# Mutating a nanobody against a glycosyltransferase

The target is a glycosyltransferase from Alphaproteobacteria.

Target sequence: MRHLVILAKAPHLGAVKCRLGRDIGSLAALQFYERNLRLTLRRLSRDRRWRTSLAITGAPTRWSNITPRNVQIMEQGHGDLGDRMRRVMEAMPSGPVIIIGSDIPNISHHDIYNAFSELGRTDMVLGPALDGGFWLIGEARRRPLPPIFKNVRWSSQYTLKDTLDNLDYRHTYSFIRKLLDVDDGKSYDIWRKTNKKYNL

Starting nanobody, numbered sequentially: EVQLVESGGGLVQPGGSLRLSCVGSGRTLSTYNMGWYRQAPGQEPEFLARITEGGTTDYADSVKGRFTISRDLAKSTVYLQMDYLKPEDTAVYYCNAINVEIVDAAWGQGTQVTVSS

This is the structural model for those sequences.
């Protein structure tokens, strides 16, 4: 079984998109975050080629309004992003696992299917973000990997490179398309202009 | 983006030799780490050999001393010389190219090698 996990923070004022909130206001940033999370969940959980889970921070009761009934909710737990992603991957039943963030609009089911297709031949797949991080990371889980999140500089331009530097060259990986992370007023304006015609 | 095409596979007798070629296009190979892998039916891909952008080579223990990776950057080609072939070497052989600095990675379509009498 193919497993898709969406990582999300609880949608509280001041708790999400703080940099974006400084540029466009805290309420607008929260509305953007919640709207995109809701759309991403609905779009990706409808595809029966994988099972969708939502891994959250904060109280589960705030998620019931935006979470489809076929989506399981789980906690990320404590630690840095690497600790949380490792925990989430280990909690999944057997089969390939893909983790995506909730800060990237425009993720399609084609992106997820392509990522799972790459895992048919490589140990890992990564979706590069424009800021030097990644919006998607996946493991085929056919054989053990080294500790891929050791000494990673999170929330930096080095995040992707540091993650890949932990791999032995005997482990294989592929990239899928690069996407725009919306985390400030400038990237928000780019997203709005690009999506004006098709904004749902 | 770099594109890769393997060739040179075929049927060979045990103890024989083959030379595989991997031709790159779209970008120059000088900044890529290049590798060879193989996959037999129902098995995971096996790493065979790597040549880094700086020219350093690495080999899997299973082929060390029998296989040699090399490159000709002027022809945009990476080679795998395979000597003393055994029936166990029967597989589809793939090349790859990776450049993390420009976030580019490619795999070829594969070439079949069969070692049989």
């Amino acid at each position: 079984m193919r497993h898709l996990v969406i990582l999300a923070k609880a949608p509280h004022l001041g708790a999400v998109k703080c940099r974006l909130g400084r540029d466009i206001g805290s309420l607008a940033a929260l509305q953007f975050y919640e709207r995109n999370l809701r759309l991403t969940l609905r779009r990706l959980s409808r595809d029966r080629r994988w099972r969708t889970s939502l891994a959250i921070t904060g109280a589960p009761t705030r998620w019931s309004n935006i979470t489809p009934r076929n989506v399981q909710i789980m906690e990320q737990g404590h630690g840095d992003l690497g600790d949380r992603m490792r925990r989430v991957m280990e909690a999944m039943p057997s089969g390939p696992v893909i983790i995506i963030g909730s800060d990237i609009p425009n993720i399609s089911h084609h992106d997820i299917y392509n990522a799972f297709s790459e895992l048919g031949r490589t140990d890992m797949v990564l979706g590069p973000a424009l800021d030097g991080g990644f919006w998607l990371i996946g493991e085929a889980r056919r054989r053990p990997l080294p500790p891929i999140f050791k000494n990673v500089r999170w929330s930096s331009q080095y995040t992707l490179k540091d993650t890949l530097d932990n791999l032995d060259y005997r482990h294989t990986y592929s990239f899928i398309r690069k996407l725009l992370d919306v985390d400030d007023g400038k990237s928000y304006d780019i997203w709005r202009k690009t999506n004006k015609k098709y904004n749902l | 983006e770099v594109q890769l095409v393997e060739s040179g596979g075929g049927l060979v007798q045990p103890g024989g030799s083959l030379r595989l070629s991997c031709v790159g296009s779209g970008r120059t190979l000088s900044t890529y780490n290049m590798g060879w892998y193989r996959q037999a039916p129902g098995q995971e891909p096996e790493f065979l050999a790597r040549i880094t952008e700086g020219g350093t080579t690495d080999y899997a223990d299973s082929v060390k001393g029998r296989f040699t990776i090399s490159r000709d950057l002027a022809k945009s080609t990476v080679y795998l010389q395979m000597d003393y072939l055994k029936p166990e070497d029967t597989a589809v052989y793939y090349c790859n190219a990776i450049n993390v600095e420009i976030v580019d990675a490619a795999w070829g379509q594969g070439t079949q090698v069969t070692v049989s009498s």

All structures and changes in binding described here come from computation, not experiment.

## Round 1: D104G

Q: What happens with D104G, in the binder's CDR3 loop?

A: It is predicted to impair binding. D104 only grazes the target's F175, yet with glycine the complex cannot be modelled reliably. Added flexibility may unsettle the loop.

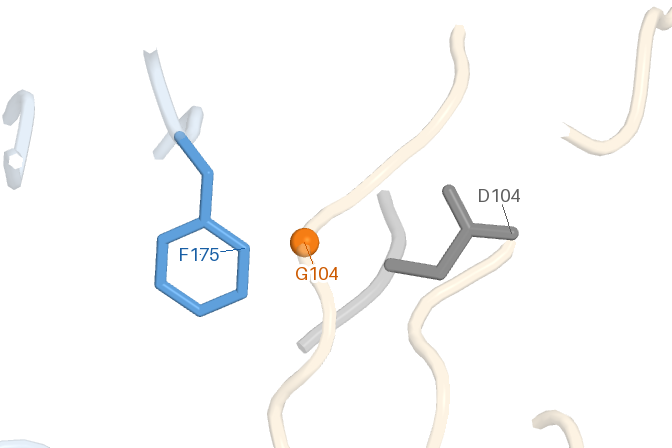
D104G beside target F175, overlaid on the earlier pose, with the old side chain gray, the new one orange and target residues blue. Only one of the repeated predictions is pictured each time, with dashes for its possible hydrogen bonds; the text follows the consensus of the predictions, so the two can differ.

## Round 2: R50H

Q: How does R50H, in CDR2, fare?

A: It is expected to hurt. R50 lies against the target's Y169, and the variant has no dependable placement. The shorter histidine may not reach that ring.

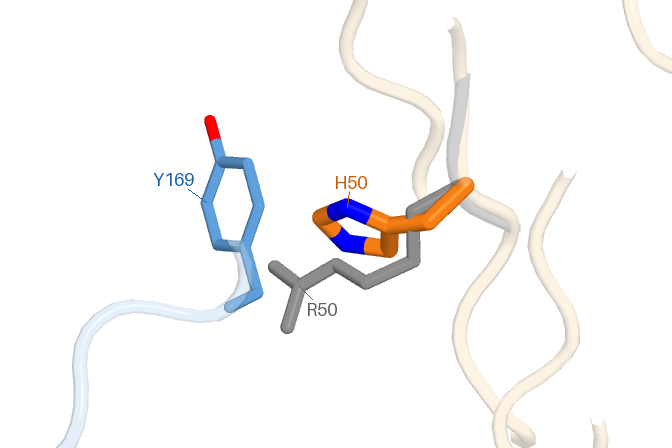
R50H near target Y169, overlaid on the earlier pose.

## Round 3: D104W

Q: What does D104W do in CDR3?

A: Tryptophan is predicted to impair binding. The light touch on target F175 gives way to an uncertain pose, so extra bulk brings no evident packing benefit.

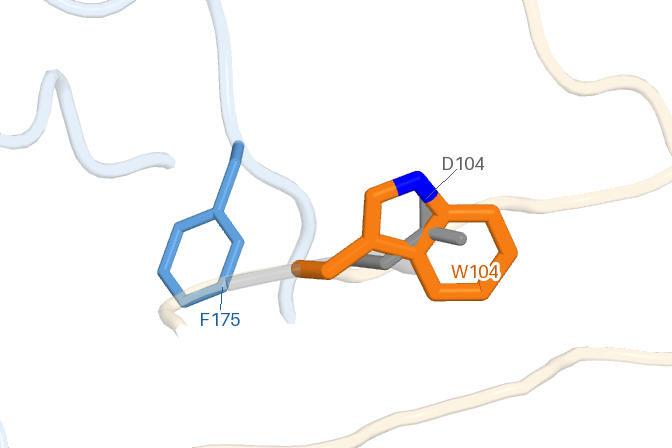
D104W beside target F175.

## Round 4: V100F and A105Q

Q: What follows from pairing V100F and A105Q in CDR3?

A: The pair is expected to hurt. V100 meets the target's helical L164 and A105 meets F175, but with both enlarged, no clear pose emerges. Either could be causing crowding.

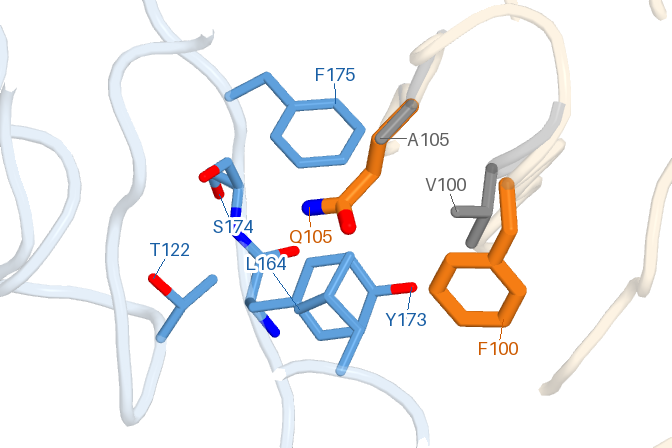
V100F and A105Q near target L164, Y173 and F175, overlaid on the earlier pose.

## Round 5: V103A

Q: How does V103A, in CDR3, affect binding?

A: It is predicted to improve binding and is carried forward. Alanine keeps valine's contacts with target P128 and F175 but gives up L160. Meanwhile, the backbones of binder P45, I102 and G108 gain hydrogen bonds to target R143, K178 and R121, respectively. The smaller side chain may let the nanobody settle closer.

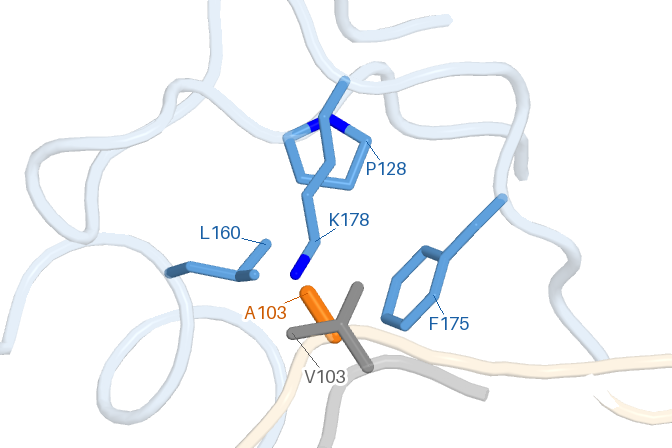
V103A among target P128, L160, F175 and K178.

## Round 6: A103G

Q: What comes of A103G?

A: It is expected to hurt badly. Glycine removes the methyl group resting on target P128 and F175, and the pose becomes uncertain. Lost packing and a looser backbone may both contribute.

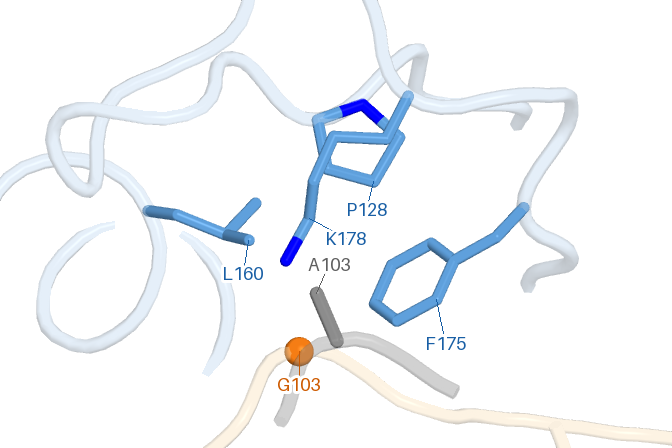
A103G among target P128, L160, F175 and K178.

## Round 7: A103Q

Q: And A103Q?

A: This is predicted to impair binding sharply, with no trustworthy pose. A long, polar side chain probably suits the nonpolar surface of target P128 and F175 poorly.

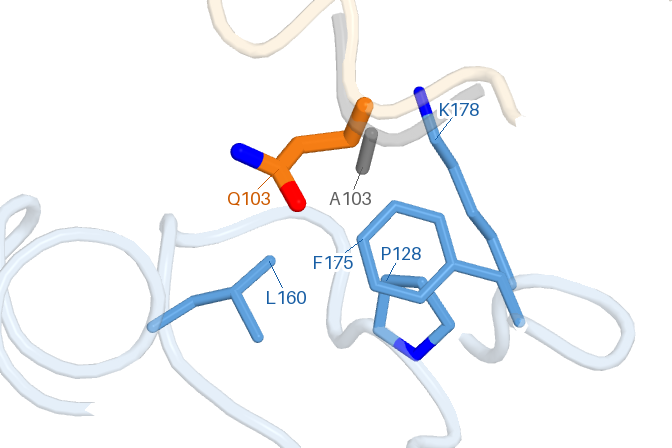
A103Q near target P128 and F175, overlaid on the earlier pose.

## Round 8: A105S

Q: What does A105S change in CDR3?

A: Serine is predicted to improve binding and joins A103 in the best design so far. It retains alanine's contact with target F175 and adds a hydrogen bond to that residue's backbone. A small hydroxyl seems well matched to this target strand.

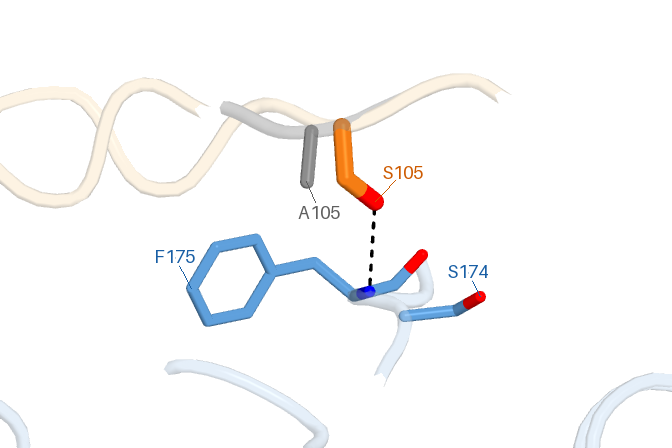
A105S beside target S174 and F175.

## Round 9: I98T and I102A

Q: How do I98T and I102A fare together in CDR3?

A: They are expected to hurt. T98 still meets target Y173, though with less nonpolar surface than isoleucine. A102 only brushes target K178, losing the backbone hydrogen bond that I102 makes. Either change could be responsible.

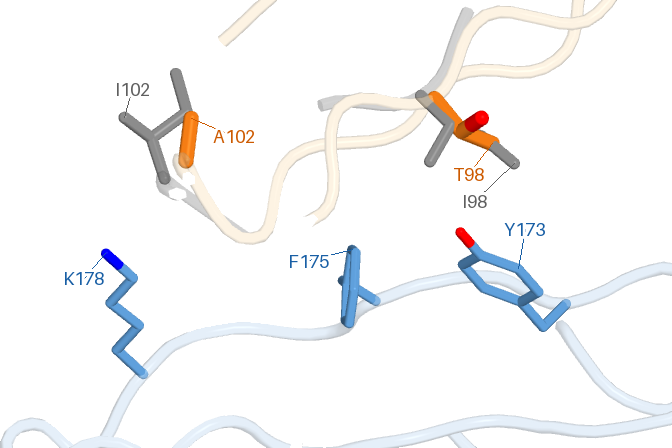
I98T and I102A near target Y173, F175 and K178.

## Round 10: A103V

Q: With S105 present, what does A103V do?

A: Restoring the starting valine is predicted to impair binding greatly. Alanine's fit against target P128 and F175 gives way to an unreliable pose, reinforcing the preference seen in round 5.

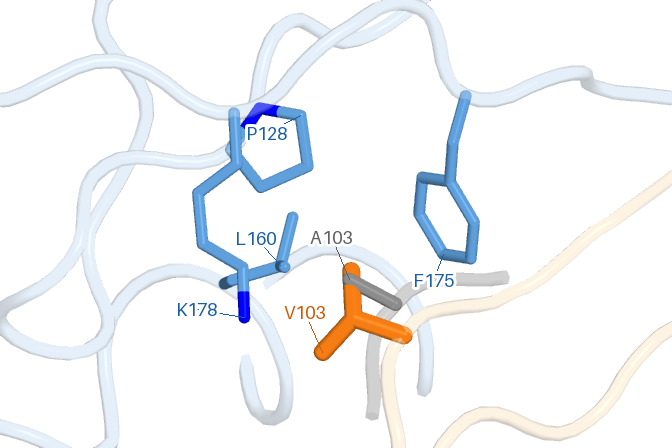
A103V among target P128, L160, F175 and K178.

## Round 11: N99K and V100M

Q: What is the effect of N99K with V100M in CDR3?

A: Together they are expected to hurt substantially. N99 skims target F175, whereas K99 finds no lasting partner. M100 keeps valine's contacts with target K161 and L164, but binder S105 stops packing against F175. The loop may shift, though neither mutation can be singled out.

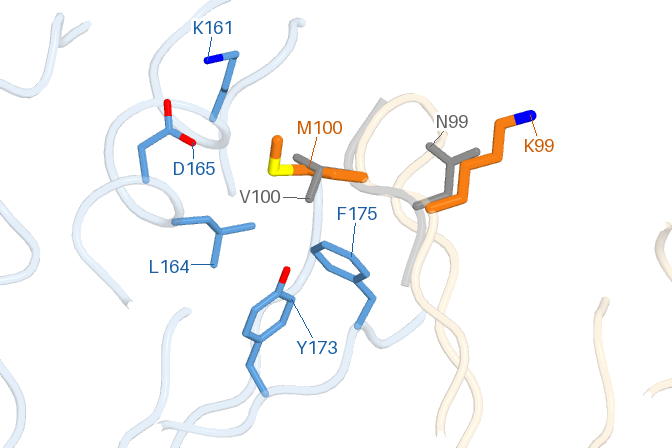
N99K and V100M near target K161, L164 and F175.

## Round 12: S105Q

Q: What about S105Q?

A: Glutamine is predicted to impair binding severely, leaving the pose unresolved. It can form hydrogen bonds too, but is probably too long to copy serine's bond to the backbone of target F175.

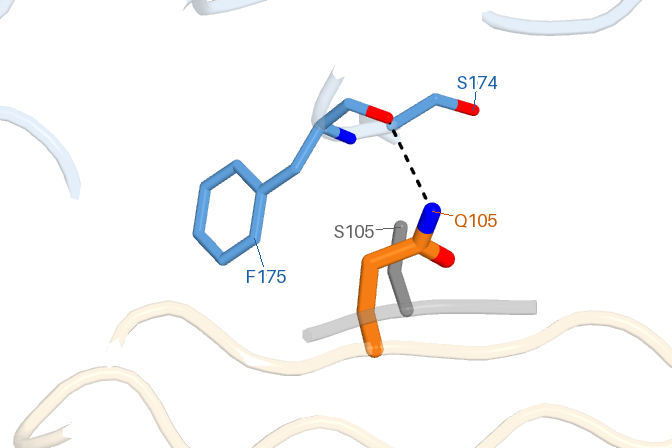
S105Q beside target S174 and F175.

## Round 13: A103L

Q: How does A103L compare with the best design so far?

A: It is expected to hurt considerably. Leucine still touches target P128 and F175, but binder V100 loses target K161, I102 loses its hydrogen bond to K178, and S105 loses its packing against F175. The bulk may prop the loop away from the target.

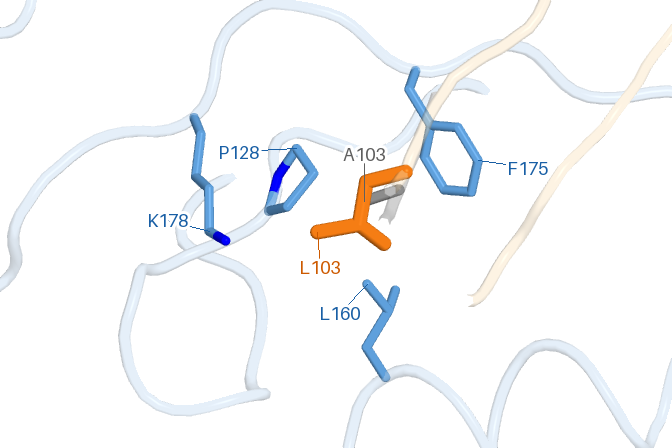
A103L among target P128, L160, F175 and K178.

## Round 14: A103S

Q: What results from A103S?

A: Serine is predicted to impair binding, though less than the other replacements for alanine here. It also touches target P128 and F175, so the contacts alone do not explain the drop. A hydroxyl may be costly to bury against these nonpolar rings.

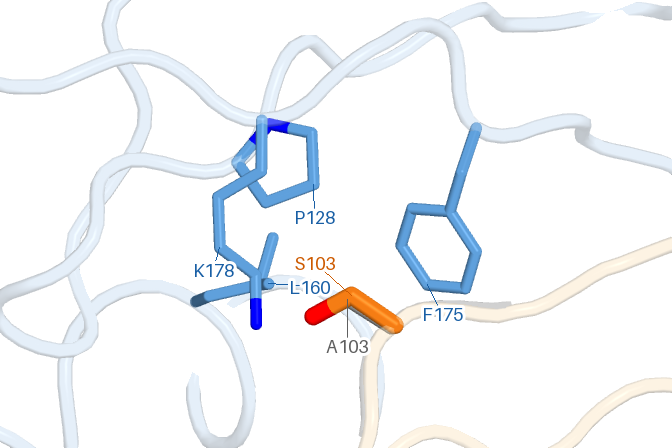
A103S among target P128, L160, F175 and K178.

## Round 15: E101Q and S105R

Q: What do E101Q and S105R do jointly in CDR3?

A: They are expected to hurt heavily, and no convincing pose remains. E101Q removes a negative charge just within reach of target K161, while S105R replaces the serine bonded to target F175 with a long, charged side chain. Crowding at 105 would fit round 12, but the effects are not separated.

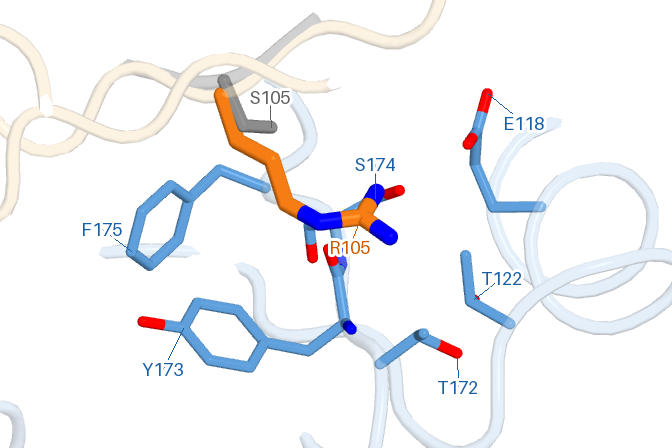
S105R near target Y173, S174 and F175, overlaid on the earlier pose.

## Round 16: A103G

Q: How does A103G fare alongside S105?

A: As in round 6, it is predicted to impair binding sharply and leaves the pose in doubt. S105 apparently cannot make up for the missing methyl against target P128 and F175.

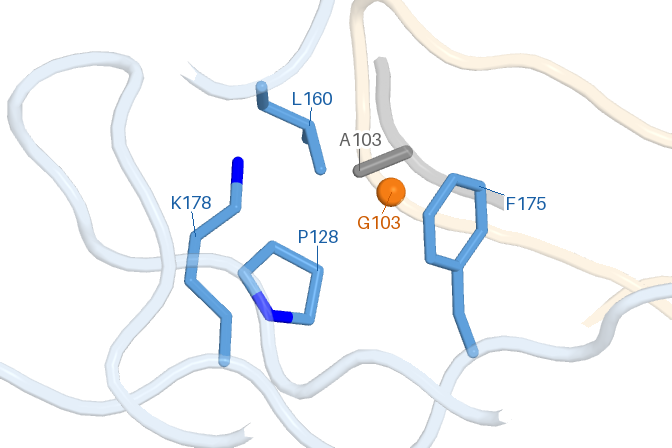
A103G among target P128, L160, F175 and K178.

## Round 17: A103G and D104W

Q: What happens when A103G is combined with D104W?

A: The combination is expected to hurt badly, and the binder cannot be placed with confidence. Both original residues touch target F175, D104 only lightly, and the tryptophan shows no sign of replacing alanine's packing. Each mutation is also unfavorable alone.

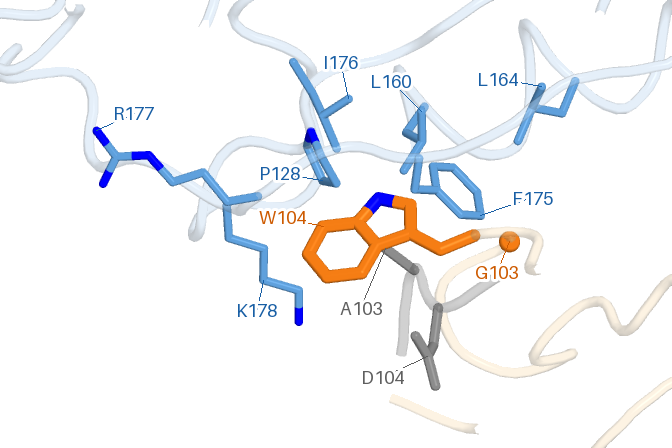
A103G and D104W near target P128, F175 and K178, overlaid on the earlier pose.

## Round 18: D58T and D104A

Q: What comes of D58T in CDR2 with D104A in CDR3?

A: The pair is predicted to improve binding, and both are kept. D58 touches target Y169 in the starting design but no longer does so consistently, and T58 restores that contact, perhaps through its methyl group. A104, like the aspartate, only grazes target F175. Two negative charges also disappear, and neither mutation can take sole credit.

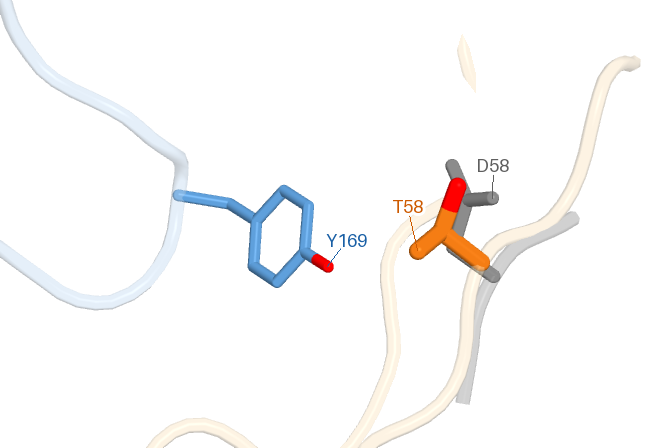
D58T beside target Y169.

## What this target wants from a binder

The best design overall carries D58T, V103A, D104A and A105S. It is predicted to bind far better than the starting nanobody, with a confidently modelled interface.

Final sequence: EVQLVESGGGLVQPGGSLRLSCVGSGRTLSTYNMGWYRQAPGQEPEFLARITEGGTTTYADSVKGRFTISRDLAKSTVYLQMDYLKPEDTAVYYCNAINVEIAASAWGQGTQVTVSS

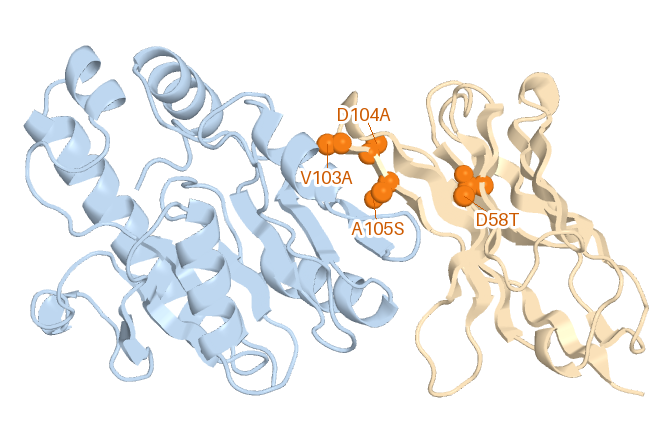
The final complex, with the target pale blue, the binder pale orange and the mutated side chains as orange spheres.

The predictions favor small CDR3 side chains around the target's F175. Binder position 103 does best with alanine against P128 and F175, while glycine, serine and every larger residue tried fare worse. Position 105 favors serine, which in the final model lies against target S174 and hydrogen-bonds to the F175 backbone.

Nonpolar contacts flank these positions, with binder I98 on target Y173 and V100 on K161 and L164, while the I102 backbone bonds to K178. These residues are changed only in pairs, so their individual needs are less certain.

Beyond CDR3, binder Y37, F47 and T58 gather around the target's Y169 loop. Binder W107 rests against target R121, T122 and T172 and hydrogen-bonds to Y173 and S174. Binder E44 forms a salt bridge with target R142, despite the like charge of D123 nearby, and the P45 backbone bonds to R143. Of these, only position 58 is varied.

The predictions argue against long side chains at binder positions 103 and 105, glycine at 103 or 104, tryptophan at 104 and histidine at 50. Overall, they favor a compact loop that lies close to the target's strand and preserves the surrounding hydrogen bonds.